Swapping side chains on a minibinder for a VCBS repeat protein

A phenylalanine stood out on the last strand of the target, a VCBS repeat-containing protein from Rotaria magnacalcarata, and a 68-residue minibinder lay alongside it. All structures and binding changes described here were computed from predicted interfaces, not measured.

Target sequence: MGIFLGYGNGNFTAQTTFATGSSPYSLAVGDFNSDNRLDVVVVNFANANIGIFLSQGNGTFSAQRTFATGSSPYSIAVGDLNNDNRLDVVVANAGSATVSILLGYGNGSFTTQMAFASGLYPTSVVVGDFNNDTQADIADGNSSGASVTVFLQTC

Starting binder: SFERIEYKITRERLSDDTAKIILRNVDDPSLKMTGIMVDFDDSPLQLNSATADGITFKQSGNTLTLQL

Modelled complex:
Amino acid sequence: MGIFLGYGNGNFTAQTTFATGSSPYSLAVGDFNSDNRLDVVVVNFANANIGIFLSQGNGTFSAQRTFATGSSPYSIAVGDLNNDNRLDVVVANAGSATVSILLGYGNGSFTTQMAFASGLYPTSVVVGDFNNDTQADIADGNSSGASVTVFLQTC
Amino acid sequence: SFERIEYKITRERLSDDTAKIILRNVDDPSLKMTGIMVDFDDSPLQLNSATADGITFKQSGNTLTLQL
């Protein structure tokens, strides 16, 4: 089952799908070190971390750097969650029933995760502005709980 | 900091190929959103209207979209 999340009455400005399918791994693409090249962040389900691969501009990537998450991370989303124009990531941790926020330093590294309680078995996560306050918010789909959790940023 | 809202999702079958989708605020079940899904397993979810806590859902294909 997929859920797209958007803004506004009758209008869609952003869409993301909650995955219920056979592909438990997720990745995100973005410029995480401000070098104008797209880098890759992957979810490492078995190791309870994410891995970042920085593009080197010649079709190759750096060695993976890893950053801890909750248990059994399943899905990842990208956004600017603190308005510093650096890409941050949000991870749905199915095993710990949490979402992780890791703030990017703009150099290919991230803060220690901030973990927030969600519902049972979160398997999808999105970032968007769900209350039109221009601040990034989070929503995740909880597969075992048959629920959606929305985290509205307050400051 | 974040304000957390959780919605329970319930499907109620209406016919062979339609279902009603209800999202209820866990902390106040009287705050709910409803929609209609056409074609149950692979079917588009249709929301005719839904609002809860400033959040509105719209359907596109098999996807329910939250709108604020």
């Amino acid at each position: 089952m997929g859920i797209f999340l958007g803004y506004g009455n009758g209008n869609f400005t952003a869409q993301t799908t909650f995955a219920t399918g056979s592909s438990p791994y997720s990745l995100a693409v973005g410029d995480f070190n401000s070098d104008n090249r797209l880098d890759v962040v992957v979810v490492n389900f078995a190791n309870a971390n994410i891995g970042i691969f920085l593009s080197q501009g010649n079709g190759t990537f750096s060695a993976q750097r890893t950053f801890a998450t909750g248990s059994s991370p399943y899905s990842i989303a990208v956004g600017d969650l603190n308005n510093d124009n650096r890409l941050d990531v949000v991870v749905a941790n199915a095993g710990s029933a949490t979402v992780s926020i890791l703030l990017g330093y703009g150099n290919g590294s991230f803060t220690t995760q901030m973990a927030f309680a969600s519902g049972l078995y979160p398997t999808s996560v999105v970032v968007g502005d769900f209350n039109n306050d221009t601040q990034a918010d989070i929503a995740d789909g909880n597969s075992s709980g048959a629920s959606v959790t929305v985290f509205l940023q307050t400051c | 900091s974040f304000e957390r809202i959780e919605y329970k999702i319930t499907r109620e079958r209406l016919s062979d190929d339609t279902a009603k989708i209800i999202l209820r605020n866990v902390d106040d079940p009287s705050l709910k959103m409803t929609g209609i899904m056409v074609d149950f397993d692979d079917s588009p979810l249709q929301l005719n209207s839904a609002t809860a806590d400033g959040i509105t859902f719209k359907q596109s294909g098999n996807t329910l979209t939250l709108q604020l």

That phenylalanine, target F151, touched binder F2 and R4. The binder's first strand paired with the target through backbone hydrogen bonds to A146, V148, V150 and L152. Each step made swaps in the parent, the best binder so far. Residues numbered above 68 always belong to the target.

Applied to the parent in step 1, E6R and T65E were predicted to disfavor binding and were dropped. Binder E6, on the first strand, had hydrogen-bonded to target S147, while T65, on the sixth, had grazed target G6. The variant could not be placed reliably, so neither swap could be singled out.

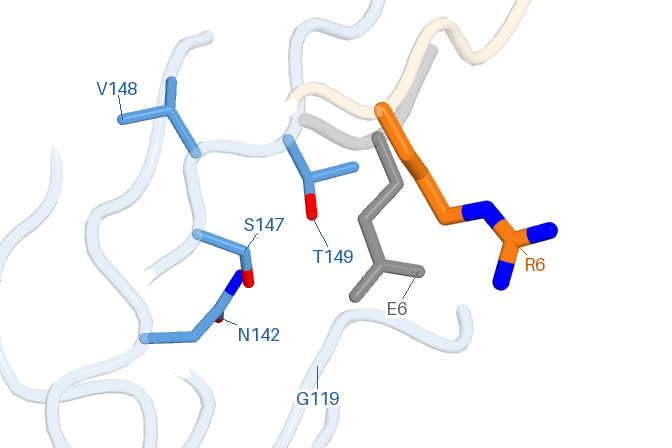
E6R near target S147 and T149, with the old side chain gray, the new one orange and target residues blue. These views use one predicted model apiece and draw its polar contacts as dashes; the discussion ignores those that don't recur across predictions.

The bottom line on F2H and T63I in step 2 was poorer predicted binding, so the parent stayed. Binder F2 had nestled among target I101, F116, I138, F151, L152 and Q153, whereas T63 had no stable contact. A more polar histidine plausibly suited that greasy pocket less, but the swaps came together and the new pose was uncertain.

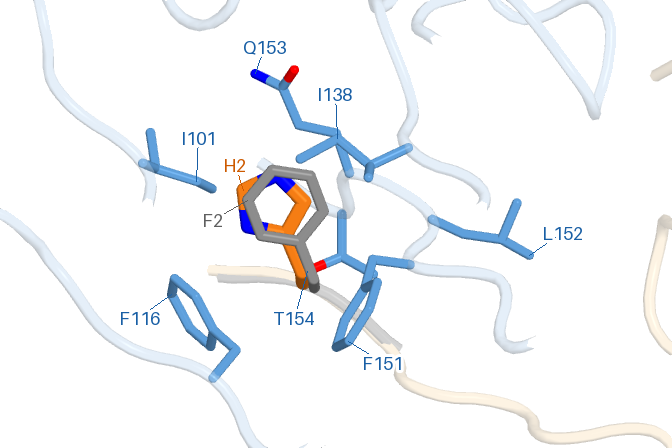
F2H among target I101, F116, I138 and F151.

For K58E in step 3, the computed binding verdict was neutral, and the swap was not kept. Neither charge engaged the target from this fifth-strand position. The binder shifted and its L68 left target F130, at no apparent cost.

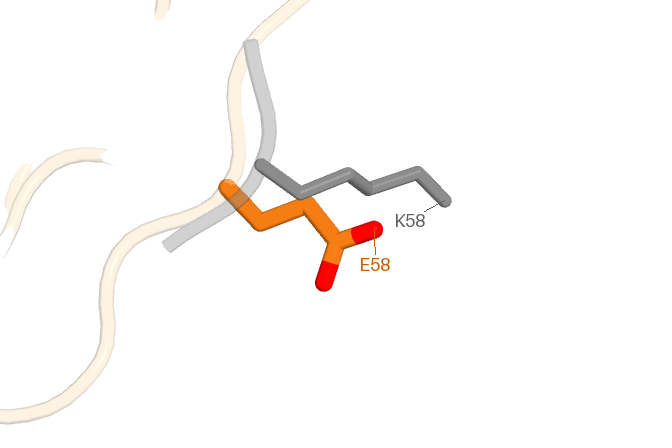
K58E, with the old binder overlaid on the new pose and no target residue close enough to draw.

Given F40W, Q59N and N62Q, the step 4 variant was expected to surpass the parent in binding, and it became the new parent. These positions, in the helix and the fifth and sixth strands, made no lasting target contact before or after. The pose shifted, bringing binder L23 against target V148 and taking L68 off target F130, so the benefit may have been indirect.

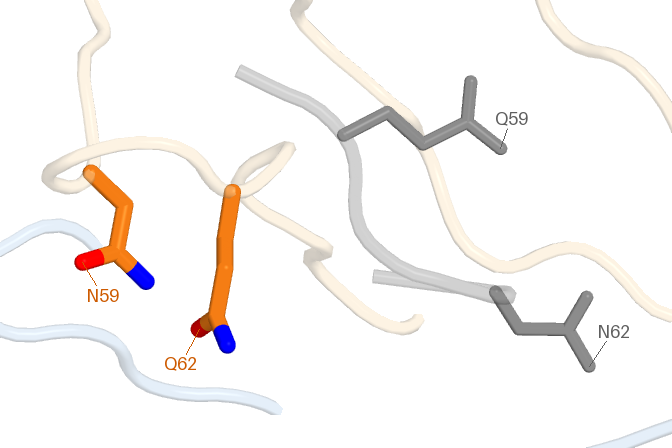
N62Q and Q59N, with the old binder laid over the new pose and no target residue nearby.

In step 5, Q67P was thought to leave the binder better able to bind, and it was carried forward. The backbone of Q67, on the sixth strand, had hydrogen-bonded to target S124. Proline had no steady partner, and binder L23 lost target V148. These losses did not explain the gain, though proline's ring may have usefully restricted the backbone.

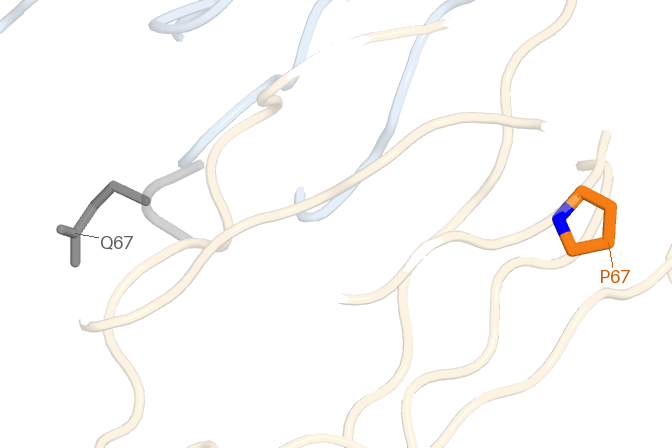
Q67P, with the old binder superposed on the new pose and no target residue in range.

With I9V, I21V, T34E and I36T in step 6, the modelled interface bound better, and all were kept. On the first strand, the smaller V9 preserved the backbone bond to target A146 and contact with S147 but let go of V148, which binder L47 now touched. The other swapped positions had no regular target contact, and no single swap could be credited.

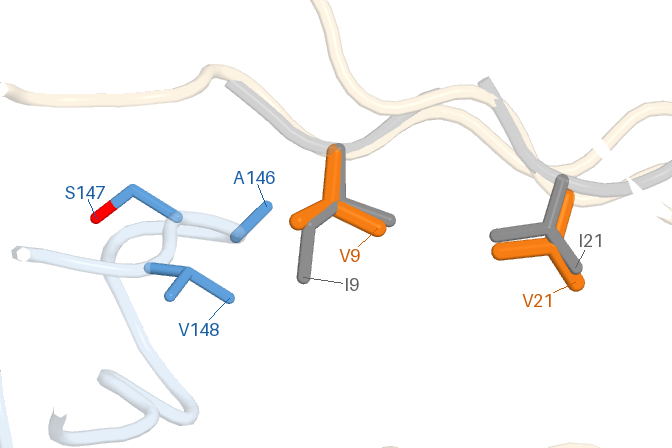
I9V and I21V, shown with target A146, S147 and V148.

Applied to the parent in step 7, Q46K, A52L and S60G disfavored predicted binding and were discarded. Binder Q46, on the fourth strand, had hydrogen-bonded to target T123 and rested against S124. Lysine did neither, and neighboring L47 lost its backbone bond to S124. In the loops, L52 kept a backbone bond to target D129 and added packing with D129 and N132, while position 60 stayed unengaged. The lost bonds may have outweighed the new packing.

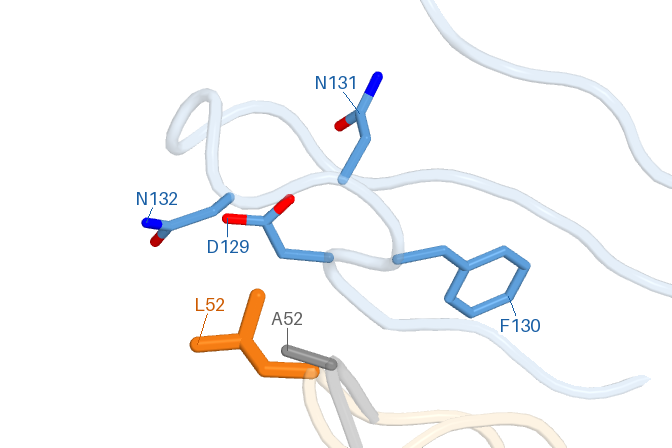
A52L beside target D129, F130, N131 and N132.

The bottom line on M37K, V38E and N48V in step 8 was improved predicted binding, making this the parent. The helix swaps put charges at positions free of the target, perhaps suiting exposure to water, and V48 gave up asparagine's faint touch on target V126. As the pose shifted, binder K8 met target A146, V9 regained V148 and P44 reached F130, while binder L47 lost S124, V126 and A139. Which swap mattered remained unclear.

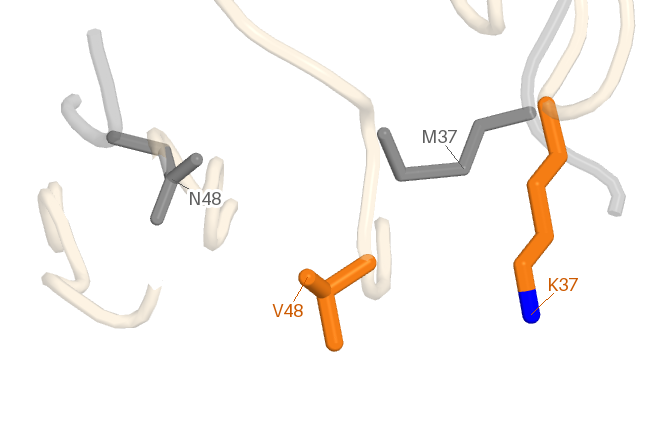
N48V and M37K, with the old binder overlaid on the new pose and no target residue nearby.

For F2W, E6D and Q62N in step 9, the computed binding verdict was neutral, and the parent stood. Binder W2 retained phenylalanine's pocket contacts and added target D137, suggesting room for a larger aromatic ring. The shorter D6 hydrogen-bonded to target T149 instead of S147. Binder Q62, by now against target V126 and bonded to the V127 backbone, gave way to an asparagine that touched V126 and A77 and bonded to the I76 backbone.

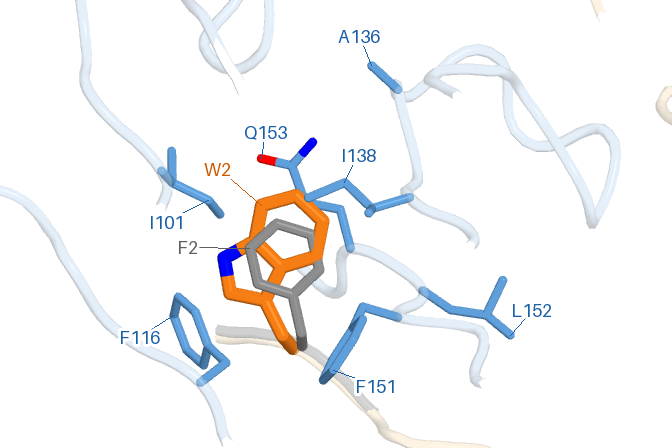
F2W among target I101, F116, I138 and F151.

Given Q46K and A52L, the step 10 variant was expected to fall short of the parent in binding, and it was set aside. Neither position held a target contact in this parent, and afterward only K46 did, against target N131. The pair thus did harm without S60G, but the contacts did not say why, and the bonds lost in step 7 could not be the whole explanation.

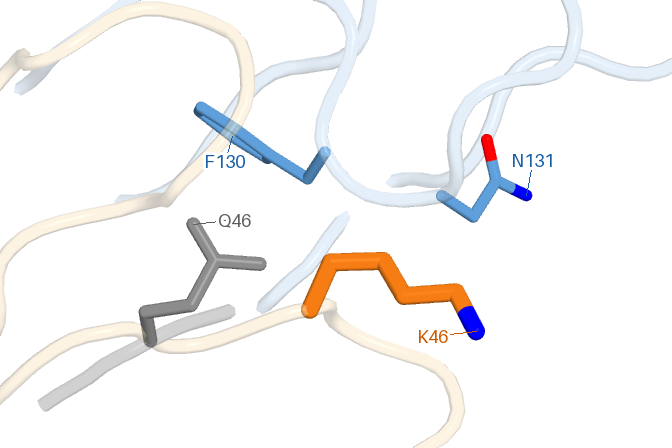
Q46K near target F130 and N131, with the old binder laid over the new pose.

In step 11, I5R, P44N and T65I were thought to leave the binder less able to bind, and none was kept. Binder R5 maintained strand pairing with target V150 and added contact with L152. However, loop residue N44 only brushed target F130 and N131, where proline had sat against F130, and I65 lost the backbone bond to target S124. Binder L64 and L66 also shed contacts, though L66 gained target V148. Loosening around the loop and sixth strand was a plausible cause.

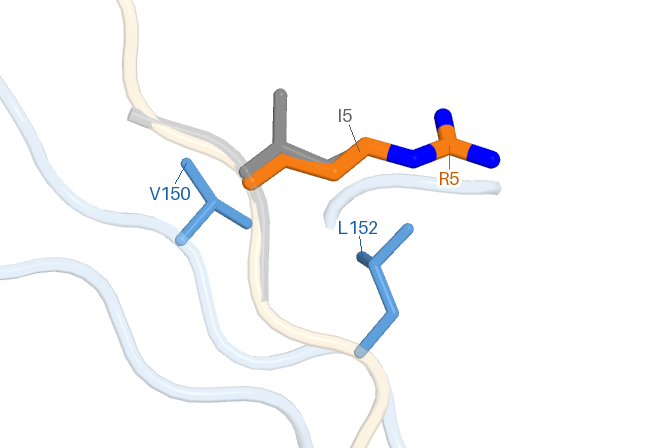
I5R beside target V150 and L152.

With R4G and P44Y in step 12, the modelled interface bound far worse, and the parent remained. Binder R4 had hydrogen-bonded to the backbone of target A117 and S118 and lain against S118, T149 and F151. Glycine, which lacks a side chain and tends to destabilize strands, left only glancing contacts. Binder Y44 met target L152 rather than F130, and in the shifted pose binder F2 lost L152, N59 lost F130 and Q62 lost V126, although L45 and Q46 gained contacts. Removing arginine probably hurt, but tyrosine could have shared the blame.

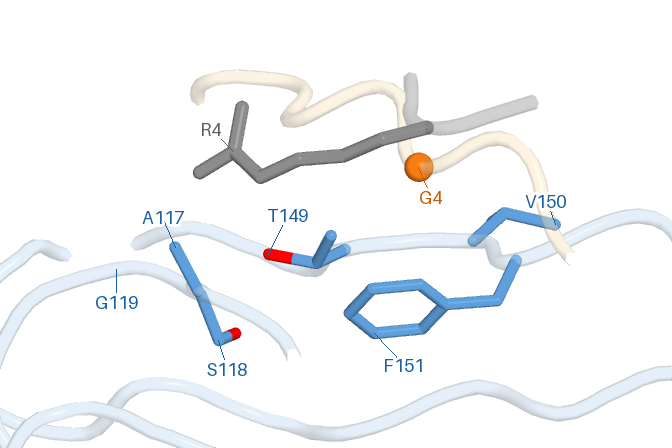
R4G near target A117, S118, T149 and F151.

Applied to the parent in step 13, R11V, W40F, S43K and P67Q were computed to be binding-neutral and were not adopted. Only position 67 engaged the target, exchanging proline's packing against S143 for a backbone hydrogen bond to it. Proline's earlier advantage may have depended on context or been offset here.

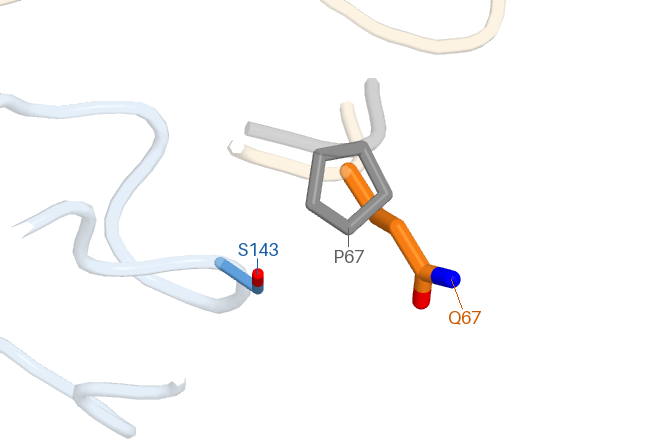
P67Q beside target S143.

The bottom line on S43K alone, in step 14, was that predicted binding was unaffected, so serine stayed. Neither side chain found a consistent target partner from this loop.

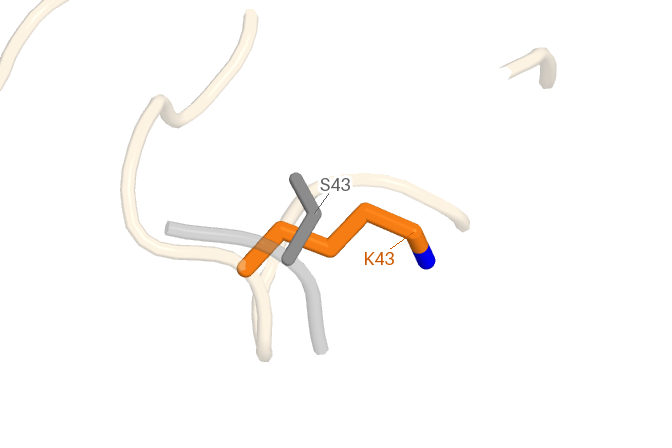
S43K, with no target residue close enough to draw.

For R11V and S60G in step 15, the computed binding verdict was favorable, and both joined the parent. Neither position held the target before or after, though binder L68 gained target A146 and L64 lost V125. Valine suits strands and glycine suits tight turns, so the swaps may have supported the binder's own fold.

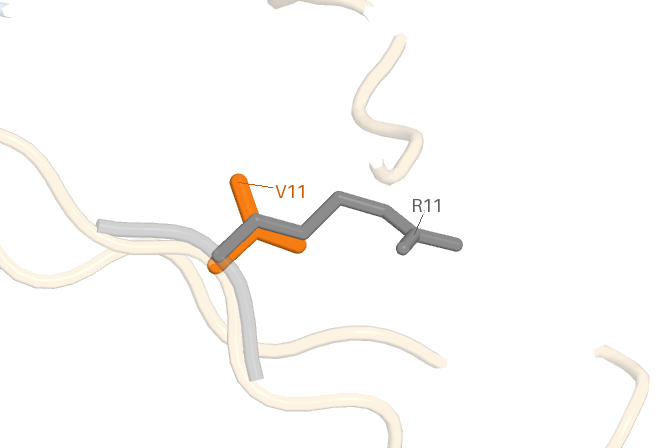
R11V, with no target residue in range.

Given R4K, the step 16 variant was expected to equal the parent in binding, and arginine was retained. Lysine still bonded to the backbone of target A117 and lay against T149 and F151, losing only S118. A long, positive side chain apparently sufficed.

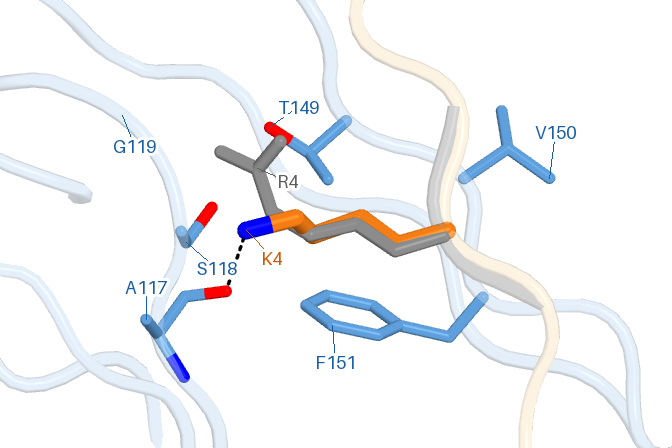
R4K near target A117, S118, T149 and F151.

In step 17, E3T was thought to leave the binder just as able to bind, and it was not kept. Both residues paired with target L152 through the backbone, which probably made the side chain unimportant.

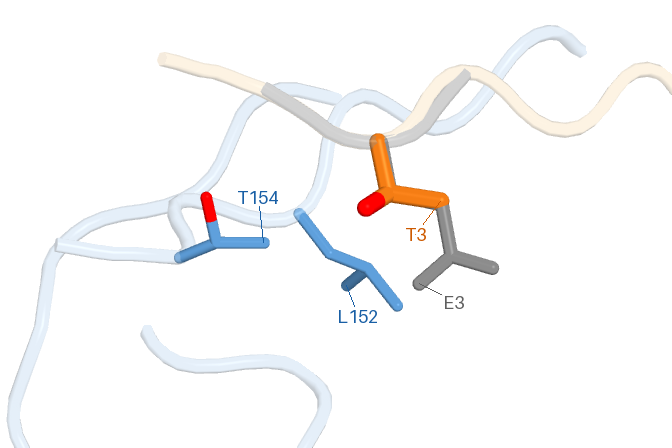
E3T beside target L152 and T154.

The best design came from step 15 and was predicted to bind far better than the start, with a confidently modelled interface. It carried I9V, R11V, I21V, T34E, I36T, M37K, V38E, F40W, N48V, Q59N, S60G, N62Q and Q67P.

Final binder: SFERIEYKVTVERLSDDTAKVILRNVDDPSLKMEGTKEDWDDSPLQLVSATADGITFKNGGQTLTLPL

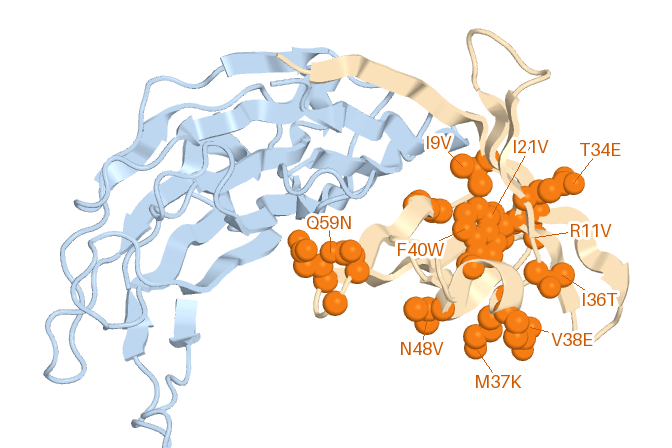
The final complex, with the target pale blue, the binder pale orange and side chains changed from the start as orange spheres.

Overall, the predictions favored a binder strand pairing with the target through positions 1, 3, 5, 7 and 9. They favored a large aromatic at 2 for the pocket around target F151, arginine or lysine at 4 to reach the A117 backbone, and a hydrogen-bonding acid at 6. A second contact surface used binder P44, L45 and N59 against target F130, an amide at 62 beside V126, the T65 backbone at S124, and nonpolar L64, L66, P67 and L68. Gains mostly accompanied swaps without direct target contact. The predictions argued against Q46K with A52L, and against combinations containing histidine at 2, glycine at 4, arginine at 5 or 6, or replacements for P44 or T65, although none of those swaps was tested alone.